Biochemist: The target is a CBS domain protein from Pseudonocardiaceae, or possibly one domain of it: MSTRSPSPVETATAHLSRRRTVGQVMRPPATIEPEAHLAAAAYMIEHLHDPALVVVDDDTREPVAMITAAEITRAVAHGRSPEDTRVSQVVTAKPVTVRADAVAEDAARLMLSHGIRHLPVVEGRRLVGMVELADLCRMSFAP

The starting nanobody, numbered sequentially along its chain, is: QVQLVESGGGLVQPGRSLRLSCAASGYIISNYSVAWYRQAPGKQRELVASIYLLDYTDYADSVKGRFTISRDNGKNTVYLQMNSLKPEDTAVYYCNVGDSDYWGQGTQVTVSS

In silico complex, binder last:
């Protein structure tokens, strides 16, 4: 069977059908309120298998921080009681975010350049999802 | 490179006021929590005031009602307004951005008659 070069229309169509955006691969975000106790965050991360939680502003639903086991571990190491410490008291920086219409490979490059594994997904300022570096890397190896 | 400069310290009499500034270059300070610490000679560095990502504030009991932390995002600066100063407020004051390991030289505050 001979192979021929695809036409410009076939190439454009194949390109569009193979393009993957962050929105196509993202998961629903796990969220937590800034006033929640650190113990609640630890419970969600450990028992609900949520490796990272997005802290959201109650009014705008905008992502204002991320909290992971690393933040909780640091707080405990510095003498904070998880039952008496709130999420807002341990998170220190607004997260890097990505648009849902961004190319998934570009999101992976962004995570690598910042040394991060999780990226909140936004439309405008509103949180709509989350992507993990591992999920994006698994896509690169899929048949 | 990120740079952080504390300023506004000085020698004042008890009961007077000072305003400290924490000015940042190389990043947007409003994207971070900021805290003021102080260290008197022979003592450990202690937290004085914090402003968090949603502008919640928190203060050490020893300064509540006298000190106010605030932001000016237009100037990329965080302030510590220190009113009704007491001799025990004498220390070098440092700002810390994002709970980082970076510490500047600080600014000396001396309250003495």
């Amino acid at each position: 069977m001979s192979t021929r070069s695809p036409s410009p229309v076939e190439t454009a169509t194949a390109h569009l059908s193979r393009r993957r955006t962050v929105g196509q691969v993202m998961r629903p975000p796990a969220t937590i309120e800034p006033e929640a106790h650190l113990a609640a965050a630890a419970y969600m991360i450990e028992h609900l298998h949520d490796p990272a939680l997005v802290v959201v502003d109650d009014d705008t639903r905008e992502p204002v921080a991320m909290i992971t086991a690393a933040e909780i571990t640091r707080a405990v190491a510095h003498g904070r009681s998880p039952e008496d410490t709130r999420v807002s008291q341990v998170v220190t920086a607004k997260p890097v975010t990505v648009r849902a219409d961004a190319v998934a490979e570009d999101a992976a490059r962004l995570m690598l350049s910042h040394g991060i594994r999780h990226l909140p997904v936004v439309e405008g300022r509103r949180l709509v999802g989350m992507v993990e570096l591992a999920d994006l890397c698994r896509m690169s190896f899929a048949p | 490179q990120v740079q952080l400069v504390e300023s506004g310290g000085g020698l004042v009499q008890p009961g007077r006021s000072l305003r400290l500034s924490c000015a940042a270059s190389g990043y947007i300070i409003s994207n971070y929590s900021v805290a003021w610490y102080r260290q008197a000679p022979g003592k450990q560095r202690e937290l004085v005031a914090s402003i968090y990502l949603l502008d919640y504030t928190d203060y050490a009991d020893s300064v509540k009602g006298r000190f106010t932390i605030s932001r000016d995002n237009g100037k990329n600066t965080v302030y510590l307004q220190m009113n009704s100063l007491k001799p025990e407020d004498t220390a070098v004051y440092y700002c810390n951005v994002g709970d980082s390991d970076y510490w500047g030289q600080g600014t000396q505050v001396t309250v003495s008659s």

Structural biologist: Every structure and binding outcome here is computed, not measured.

Biochemist: What does N31D do in the binder's CDR1?

Structural biologist: It is predicted to be beneficial, and becomes the baseline. Asn31 already lies against the target's Lys94, with a hydrogen bond between their backbones. Aspartate, nearly the same shape, keeps that arrangement and adds a salt bridge to the lysine, which probably explains the gain.

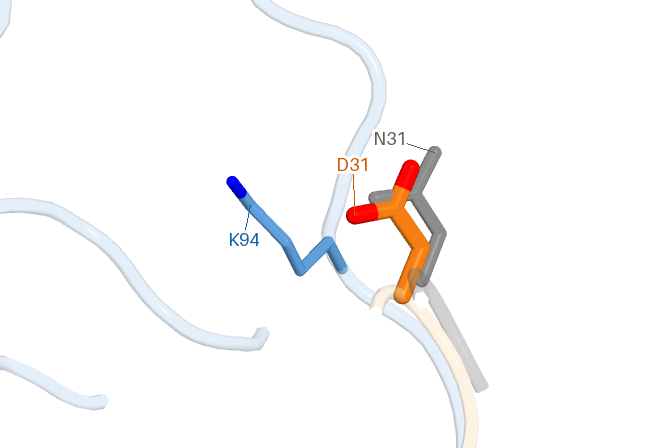
N31D beside the target's Lys94, with the old side chain gray, the new one orange and target residues blue. Throughout, dashed lines are the polar contacts of just the one model drawn; a bond that most other predictions lack is treated as absent in the text.

Biochemist: And D99S, in CDR3?

Structural biologist: That design scores below the baseline, so Asp99 stays. Aspartate and serine both only graze the target's Thr92, and the contacts leave the drop unexplained.

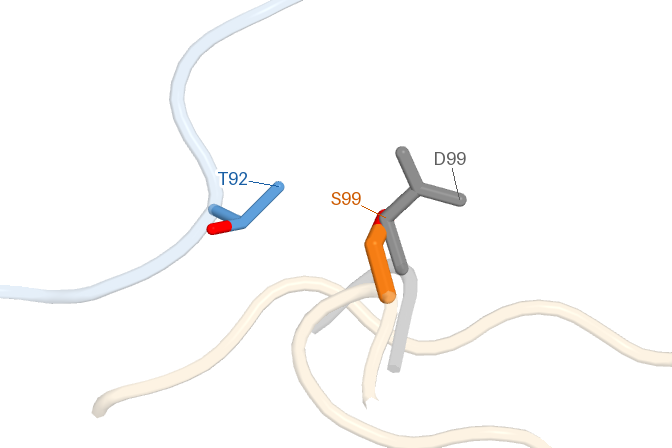
D99S with the target's Thr92.

Biochemist: How does Y52D fare in CDR2?

Structural biologist: The modelled interface deteriorates. Tyr52 rests against the target's Ser88 and Gln89. Aspartate keeps those neighbors and hydrogen-bonds to Ser88, but the pose shifts. The binder's Asp31 moves its backbone bond from target Lys94 to Ala93, and binder Ser33 loses its backbone pairing with Thr92, bonding to the Gln89 backbone instead. The new bonds apparently fail to repay that rearrangement.

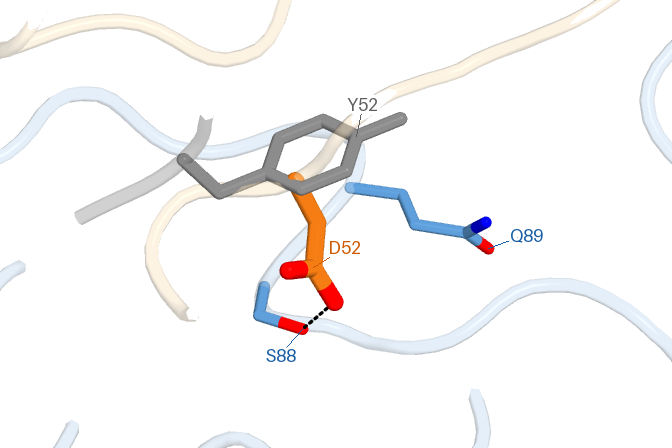
Y52D with the target's Ser88 and Gln89.

Biochemist: What about the longer acid, Y52E?

Structural biologist: It is predicted to be deleterious as well, and Tyr52 stays. The ring's contact with target Ser88 and Gln89 is given up, and the binder has no reliable placement from which to read what glutamate does.

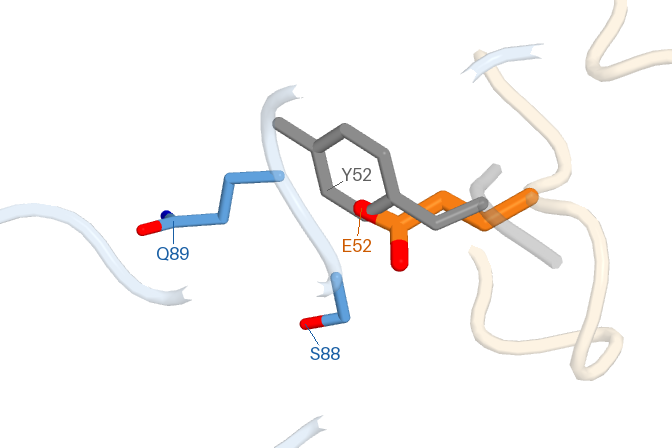
Y52E with the target's Ser88 and Gln89.

Biochemist: Suppose we combine D31N+Y52K.

Structural biologist: The design scores far below the baseline, with no dependable pose. It removes the charge that pairs with target Lys94 and puts a long cation beside Ser88 and Gln89. Asn31 is already the less favored choice, but we cannot apportion the loss between the replacements.

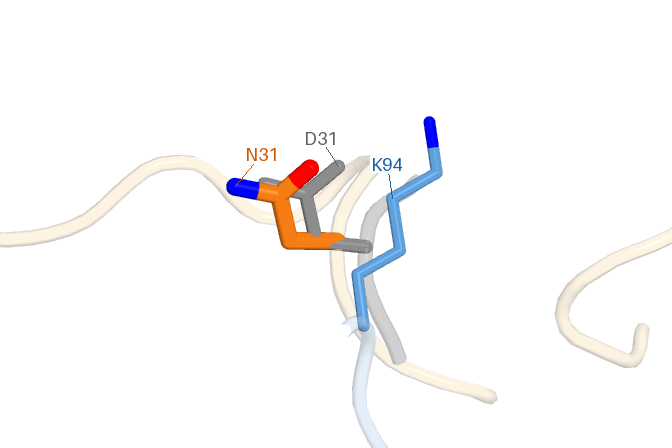
D31N with the target's Lys94.

Biochemist: What happens with L54G, also in CDR2?

Structural biologist: The modelled interface deteriorates, and the pose becomes uncertain. Leu54 nestles against the target's Pro34 and Val64. Glycine has no side chain to cover those nonpolar groups and makes a loop more flexible, either of which could matter. Leucine is retained.

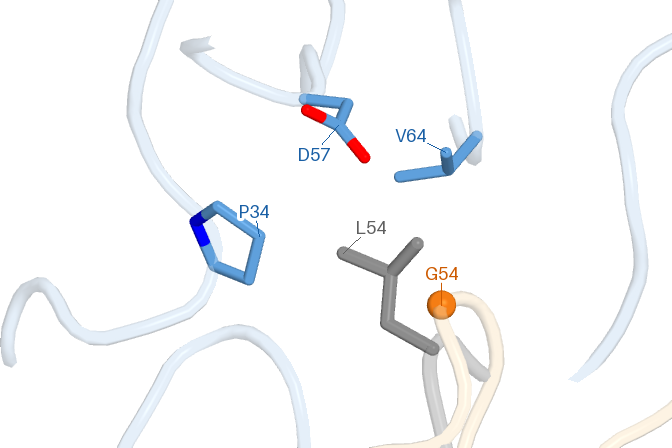
L54G with the target's Pro34, Asp57 and Val64.

Biochemist: How about I28D+Y56K, in CDR1 and CDR2?

Structural biologist: The pair is predicted to be beneficial, and both enter the baseline. Tyr56 lies against the target's Pro34, Glu35 and Ser88 and hydrogen-bonds to Glu35. Lysine trades all that for a salt bridge with Glu35. Binder position 28 has no lasting contact as either residue. The salt bridge is the visible change, but neither replacement can be credited alone.

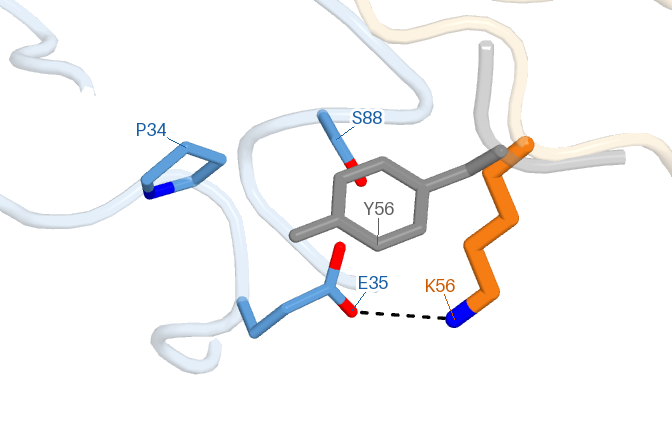
Y56K with the target's Pro34, Glu35 and Ser88.

Biochemist: What comes of L54N+D58K, both in CDR2?

Structural biologist: The modelled interface deteriorates sharply, so neither is kept. Asn54 still touches target Pro34 and gains a hydrogen bond to Glu35, but loses leucine's contact with Val64. Lys58 merely brushes target Gln89, to which Asp58 hydrogen-bonds. Binder Lys56 also settles against Glu35. Lost nonpolar contact and the charge reversal are both plausible causes.

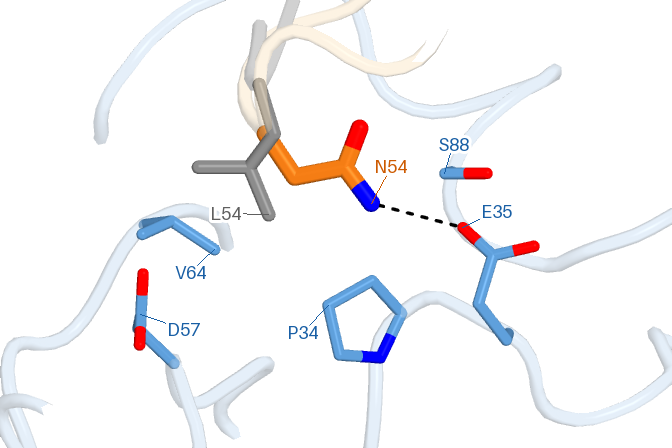
L54N with the target's Pro34, Glu35, Asp57, Val64 and Ser88.

Biochemist: And Y52S+D99S together?

Structural biologist: This design scores above the baseline and replaces it. Ser52 keeps tyrosine's contact with target Gln89 and adds a hydrogen bond to the Ser88 backbone. Asp99 has a salt bridge with target Arg74 by this stage, which serine reduces to simple contact. Elsewhere, binder Leu53 reaches target Ala65 and pairs backbones with Val91, and framework Tyr37 meets target His78, while binder Gly98 loses its bond to Thr92.

D99S alone is unfavorable on an earlier baseline, so Ser52 may be what allows the better fit, though it is not isolated here.

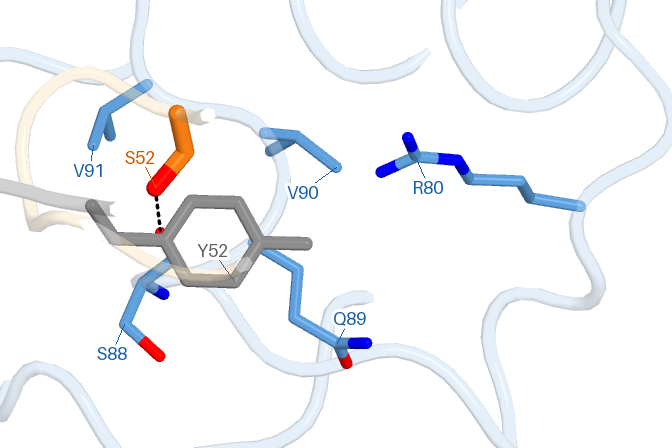
Y52S with the target's Arg80, Ser88, Gln89, Val90 and Val91.

Biochemist: What does S33P do in CDR1?

Structural biologist: The modelled interface improves, and proline is carried forward. Ser33 pairs backbones with target Thr92. Proline has no amide hydrogen to donate, and its ring instead sits against target Gln89, Val90 and Val91.

The pose shifts with it. Binder Asp31 moves its backbone bond from target Lys94 to Ala93 and regains the Lys94 salt bridge, binder Tyr32 slides from Ala93 to Thr92, and binder Ser52 loses its bond to Ser88. A rigid ring against the valines seems to outweigh the lost bonds.

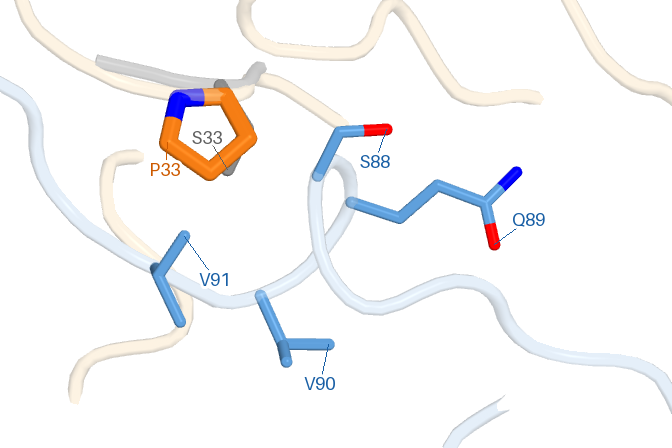
S33P with the target's Ser88, Gln89, Val90 and Val91, the old binder overlaid on the new pose.

Biochemist: How does S52D fare in this setting?

Structural biologist: It is predicted to be neutral, so Ser52 stays. Aspartate keeps serine's contacts with target Ser88 and Gln89, hydrogen-bonds to Ser88 and forms a salt bridge with Arg86, as does binder Asp58. However, binder Lys56 loses its bridge to target Glu35 and ends up against the like charge of Arg86. The gains and costs may cancel.

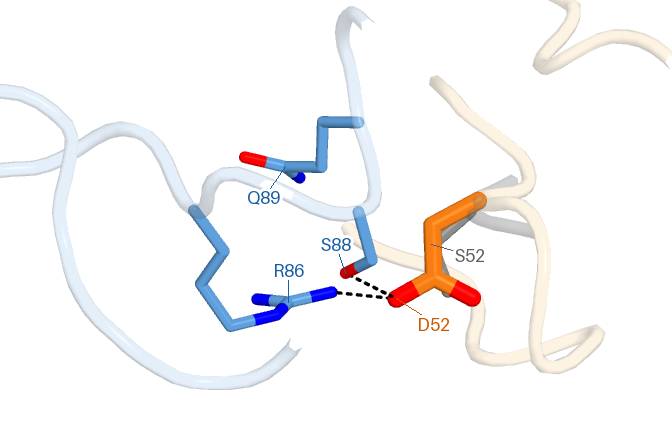
S52D with the target's Arg86, Ser88 and Gln89.

Biochemist: And S52Q?

Structural biologist: It scores far below the baseline, without a trustworthy pose. Serine fits against target Ser88 and Gln89, where glutamate and lysine also appear in poorly placed designs. Long, flexible polar side chains may suit this spot badly, although size alone cannot be the rule, since tyrosine is accommodated earlier.

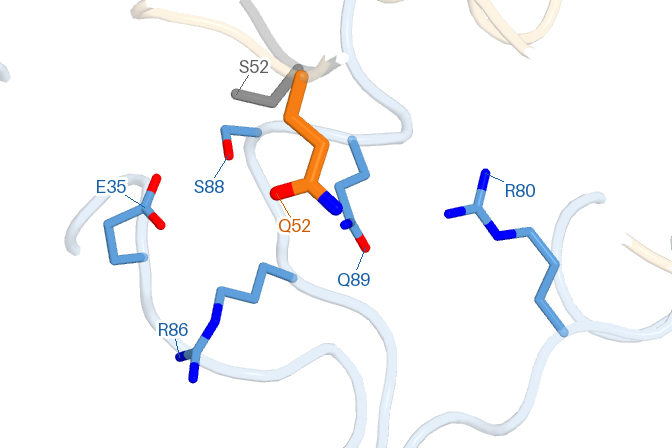
S52Q overlaid on the earlier design's pose, with the target's Glu35, Arg80, Arg86, Ser88 and Gln89.

Biochemist: What if K56Y restores the original tyrosine?

Structural biologist: The modelled interface is essentially unchanged, and Lys56 remains. Tyrosine touches target Glu35 without lysine's salt bridge, and the hydrogen bond to target Gln89 passes from binder Asp58 to Ser50. The Glu35 bridge therefore looks dispensable here, which cautions against crediting it for the earlier gain.

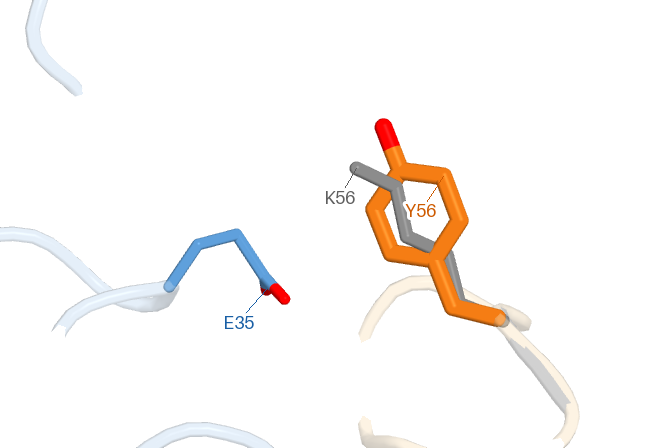
K56Y with the target's Glu35.

Biochemist: What about L53K+G98Y, in CDR2 and CDR3?

Structural biologist: The pair is predicted to be strongly deleterious, and no pose is well supported. Leu53 lies along target Val91, Thr92 and Ala93, with its backbone bonded to that of Ser88. Gly98 just skims target Val90 and Thr92. Lysine may bury a charge on a largely nonpolar patch, and tyrosine may lack room, but the effects cannot be separated.

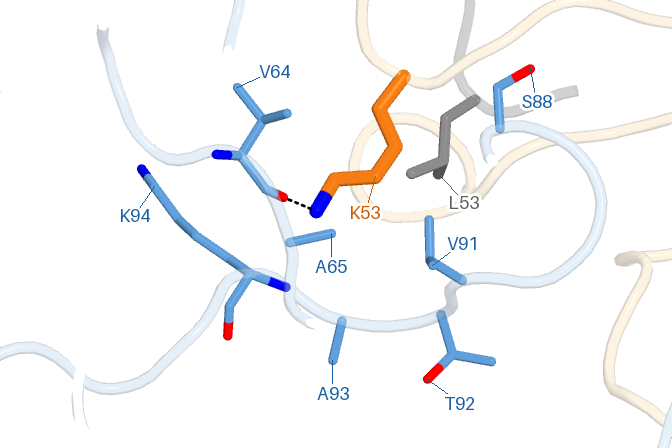
L53K with the target's Val64, Ala65, Ser88, Val91, Thr92, Ala93 and Lys94.

Biochemist: And P33K+S100W, in CDR1 and CDR3?

Structural biologist: The modelled interface deteriorates greatly, and the binder's placement is unclear. Lysine removes the compact ring from target Gln89, Val90 and Val91. Ser100 bonds to target His78 through its backbone, which tryptophan could also do, though its bulk might displace the loop. Either replacement could be responsible, and neither is kept.

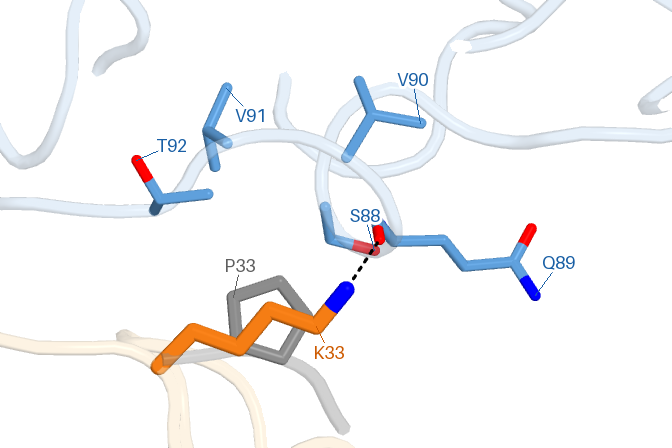
P33K with the target's Ser88, Gln89, Val90, Val91 and Thr92.

Biochemist: How does L53Q do by itself?

Structural biologist: It scores far below the baseline, again with no settled pose. This time the loss belongs to position 53 alone. Glutamine is uncharged and close to leucine in size, so the target's Val91, Thr92 and Ala93 probably need a hydrophobic partner. That also fits the design with lysine there.

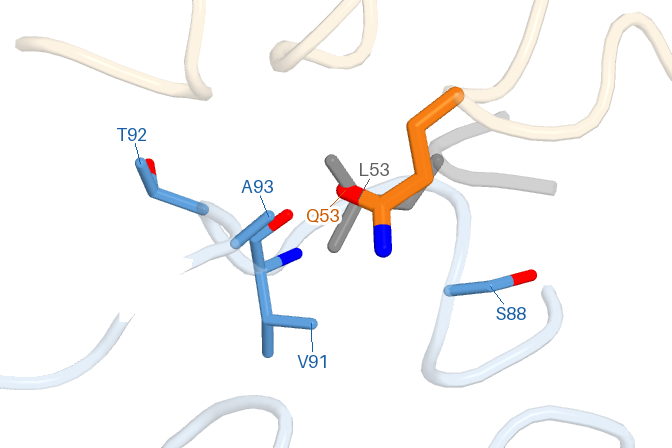
L53Q with the target's Ser88, Val91, Thr92 and Ala93.

Biochemist: What does S30D+S52D give, across CDR1 and CDR2?

Structural biologist: The combination is predicted to be beneficial and becomes the baseline. Asp52 again bridges to target Arg86 and hydrogen-bonds to Ser88, while binder Ser50 gains a bond to Gln89. Binder Lys56 again leaves Glu35 to sit by Arg86, and binder Tyr37 loses touch with target Arg80.

Since S52D alone is neutral, Asp30 appears to tip the balance, at least alongside Asp52. Yet neither serine nor aspartate at 30 makes a persistent contact, so the contacts do not show why.

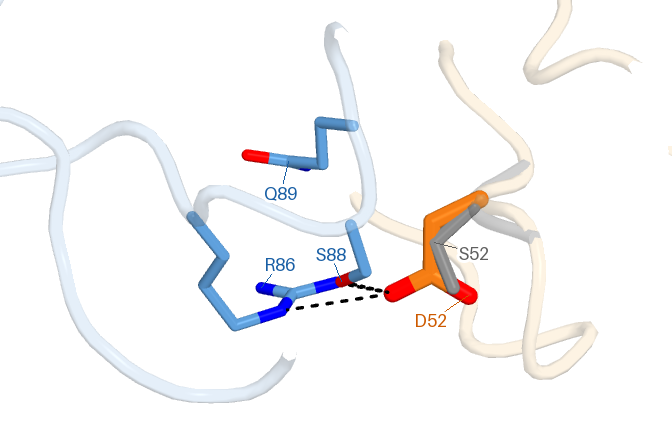
S52D with the target's Arg86, Ser88 and Gln89.

Biochemist: What happens with S50E+K56Y in CDR2?

Structural biologist: The design scores far below the baseline and lacks a credible pose. Tyrosine would remove the like-charge encounter with target Arg86, while glutamate replaces the small serine bonded to Gln89. K56Y is neutral earlier, so suspicion falls on Glu50, perhaps crowded near binder Asp52 and Asp58. The baseline has changed since, so that remains an inference.

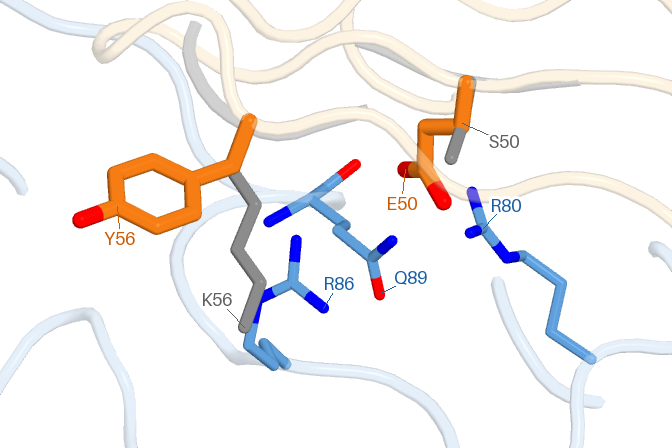
S50E+K56Y overlaid on the earlier design's pose, with the target's Arg80, Arg86 and Gln89.

Biochemist: Which design is best overall?

Structural biologist: The one carrying I28D+S30D+N31D+S33P+Y52D+Y56K+D99S. It scores far above the starting nanobody, with a confidently predicted interface: QVQLVESGGGLVQPGRSLRLSCAASGYDIDDYPVAWYRQAPGKQRELVASIDLLDKTDYADSVKGRFTISRDNGKNTVYLQMNSLKPEDTAVYYCNVGSSDYWGQGTQVTVSS

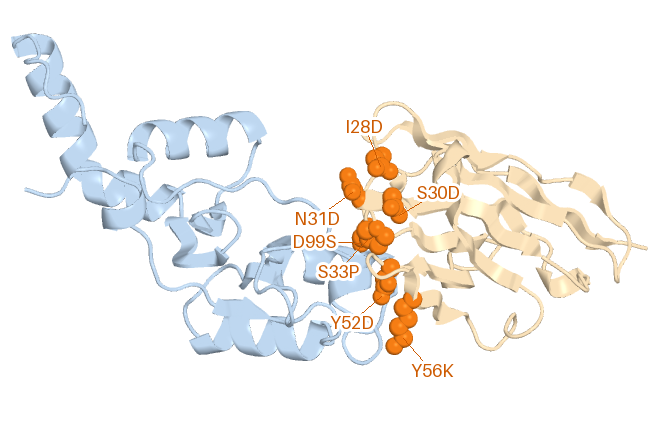
The final complex, with the target pale blue, the binder pale orange and side chains that differ from the start as orange spheres.

Biochemist: So what does this target want from a binder?

Structural biologist: The predictions favor nonpolar cover and backbone pairing along the target's stretch from Ser88 to Lys94, where a helix runs into a loop. The binder supplies Pro33 against the valines, Tyr32 on Thr92, Leu53 over Val91 to Ala93, and Leu54 beside Pro34.

Around that core, they favor short acids facing the target's basic residues: binder Asp31 at Lys94, Asp52 and Asp58 at Arg86, and Asp101 at Arg74. Binder Ser50 bonds to Gln89, Ser100 and framework Tyr37 and Trp103 meet His78, and framework Leu47 touches Arg80. Several of these are never varied alone, so their importance is less certain. Binder position 52 takes serine or aspartate once Pro33 is in place, and 56 tolerates lysine or tyrosine when Ser52 is present.

The predictions disfavor polar replacements for Leu53, stripping the side chain from Leu54, and long polar side chains at 52. Long or bulky residues at binder positions 33, 50, 98 and 100, and lysine at 58, also warrant caution, though that evidence comes only from paired replacements. An added salt bridge does not guarantee a predicted gain, because the neighboring residues rearrange around it.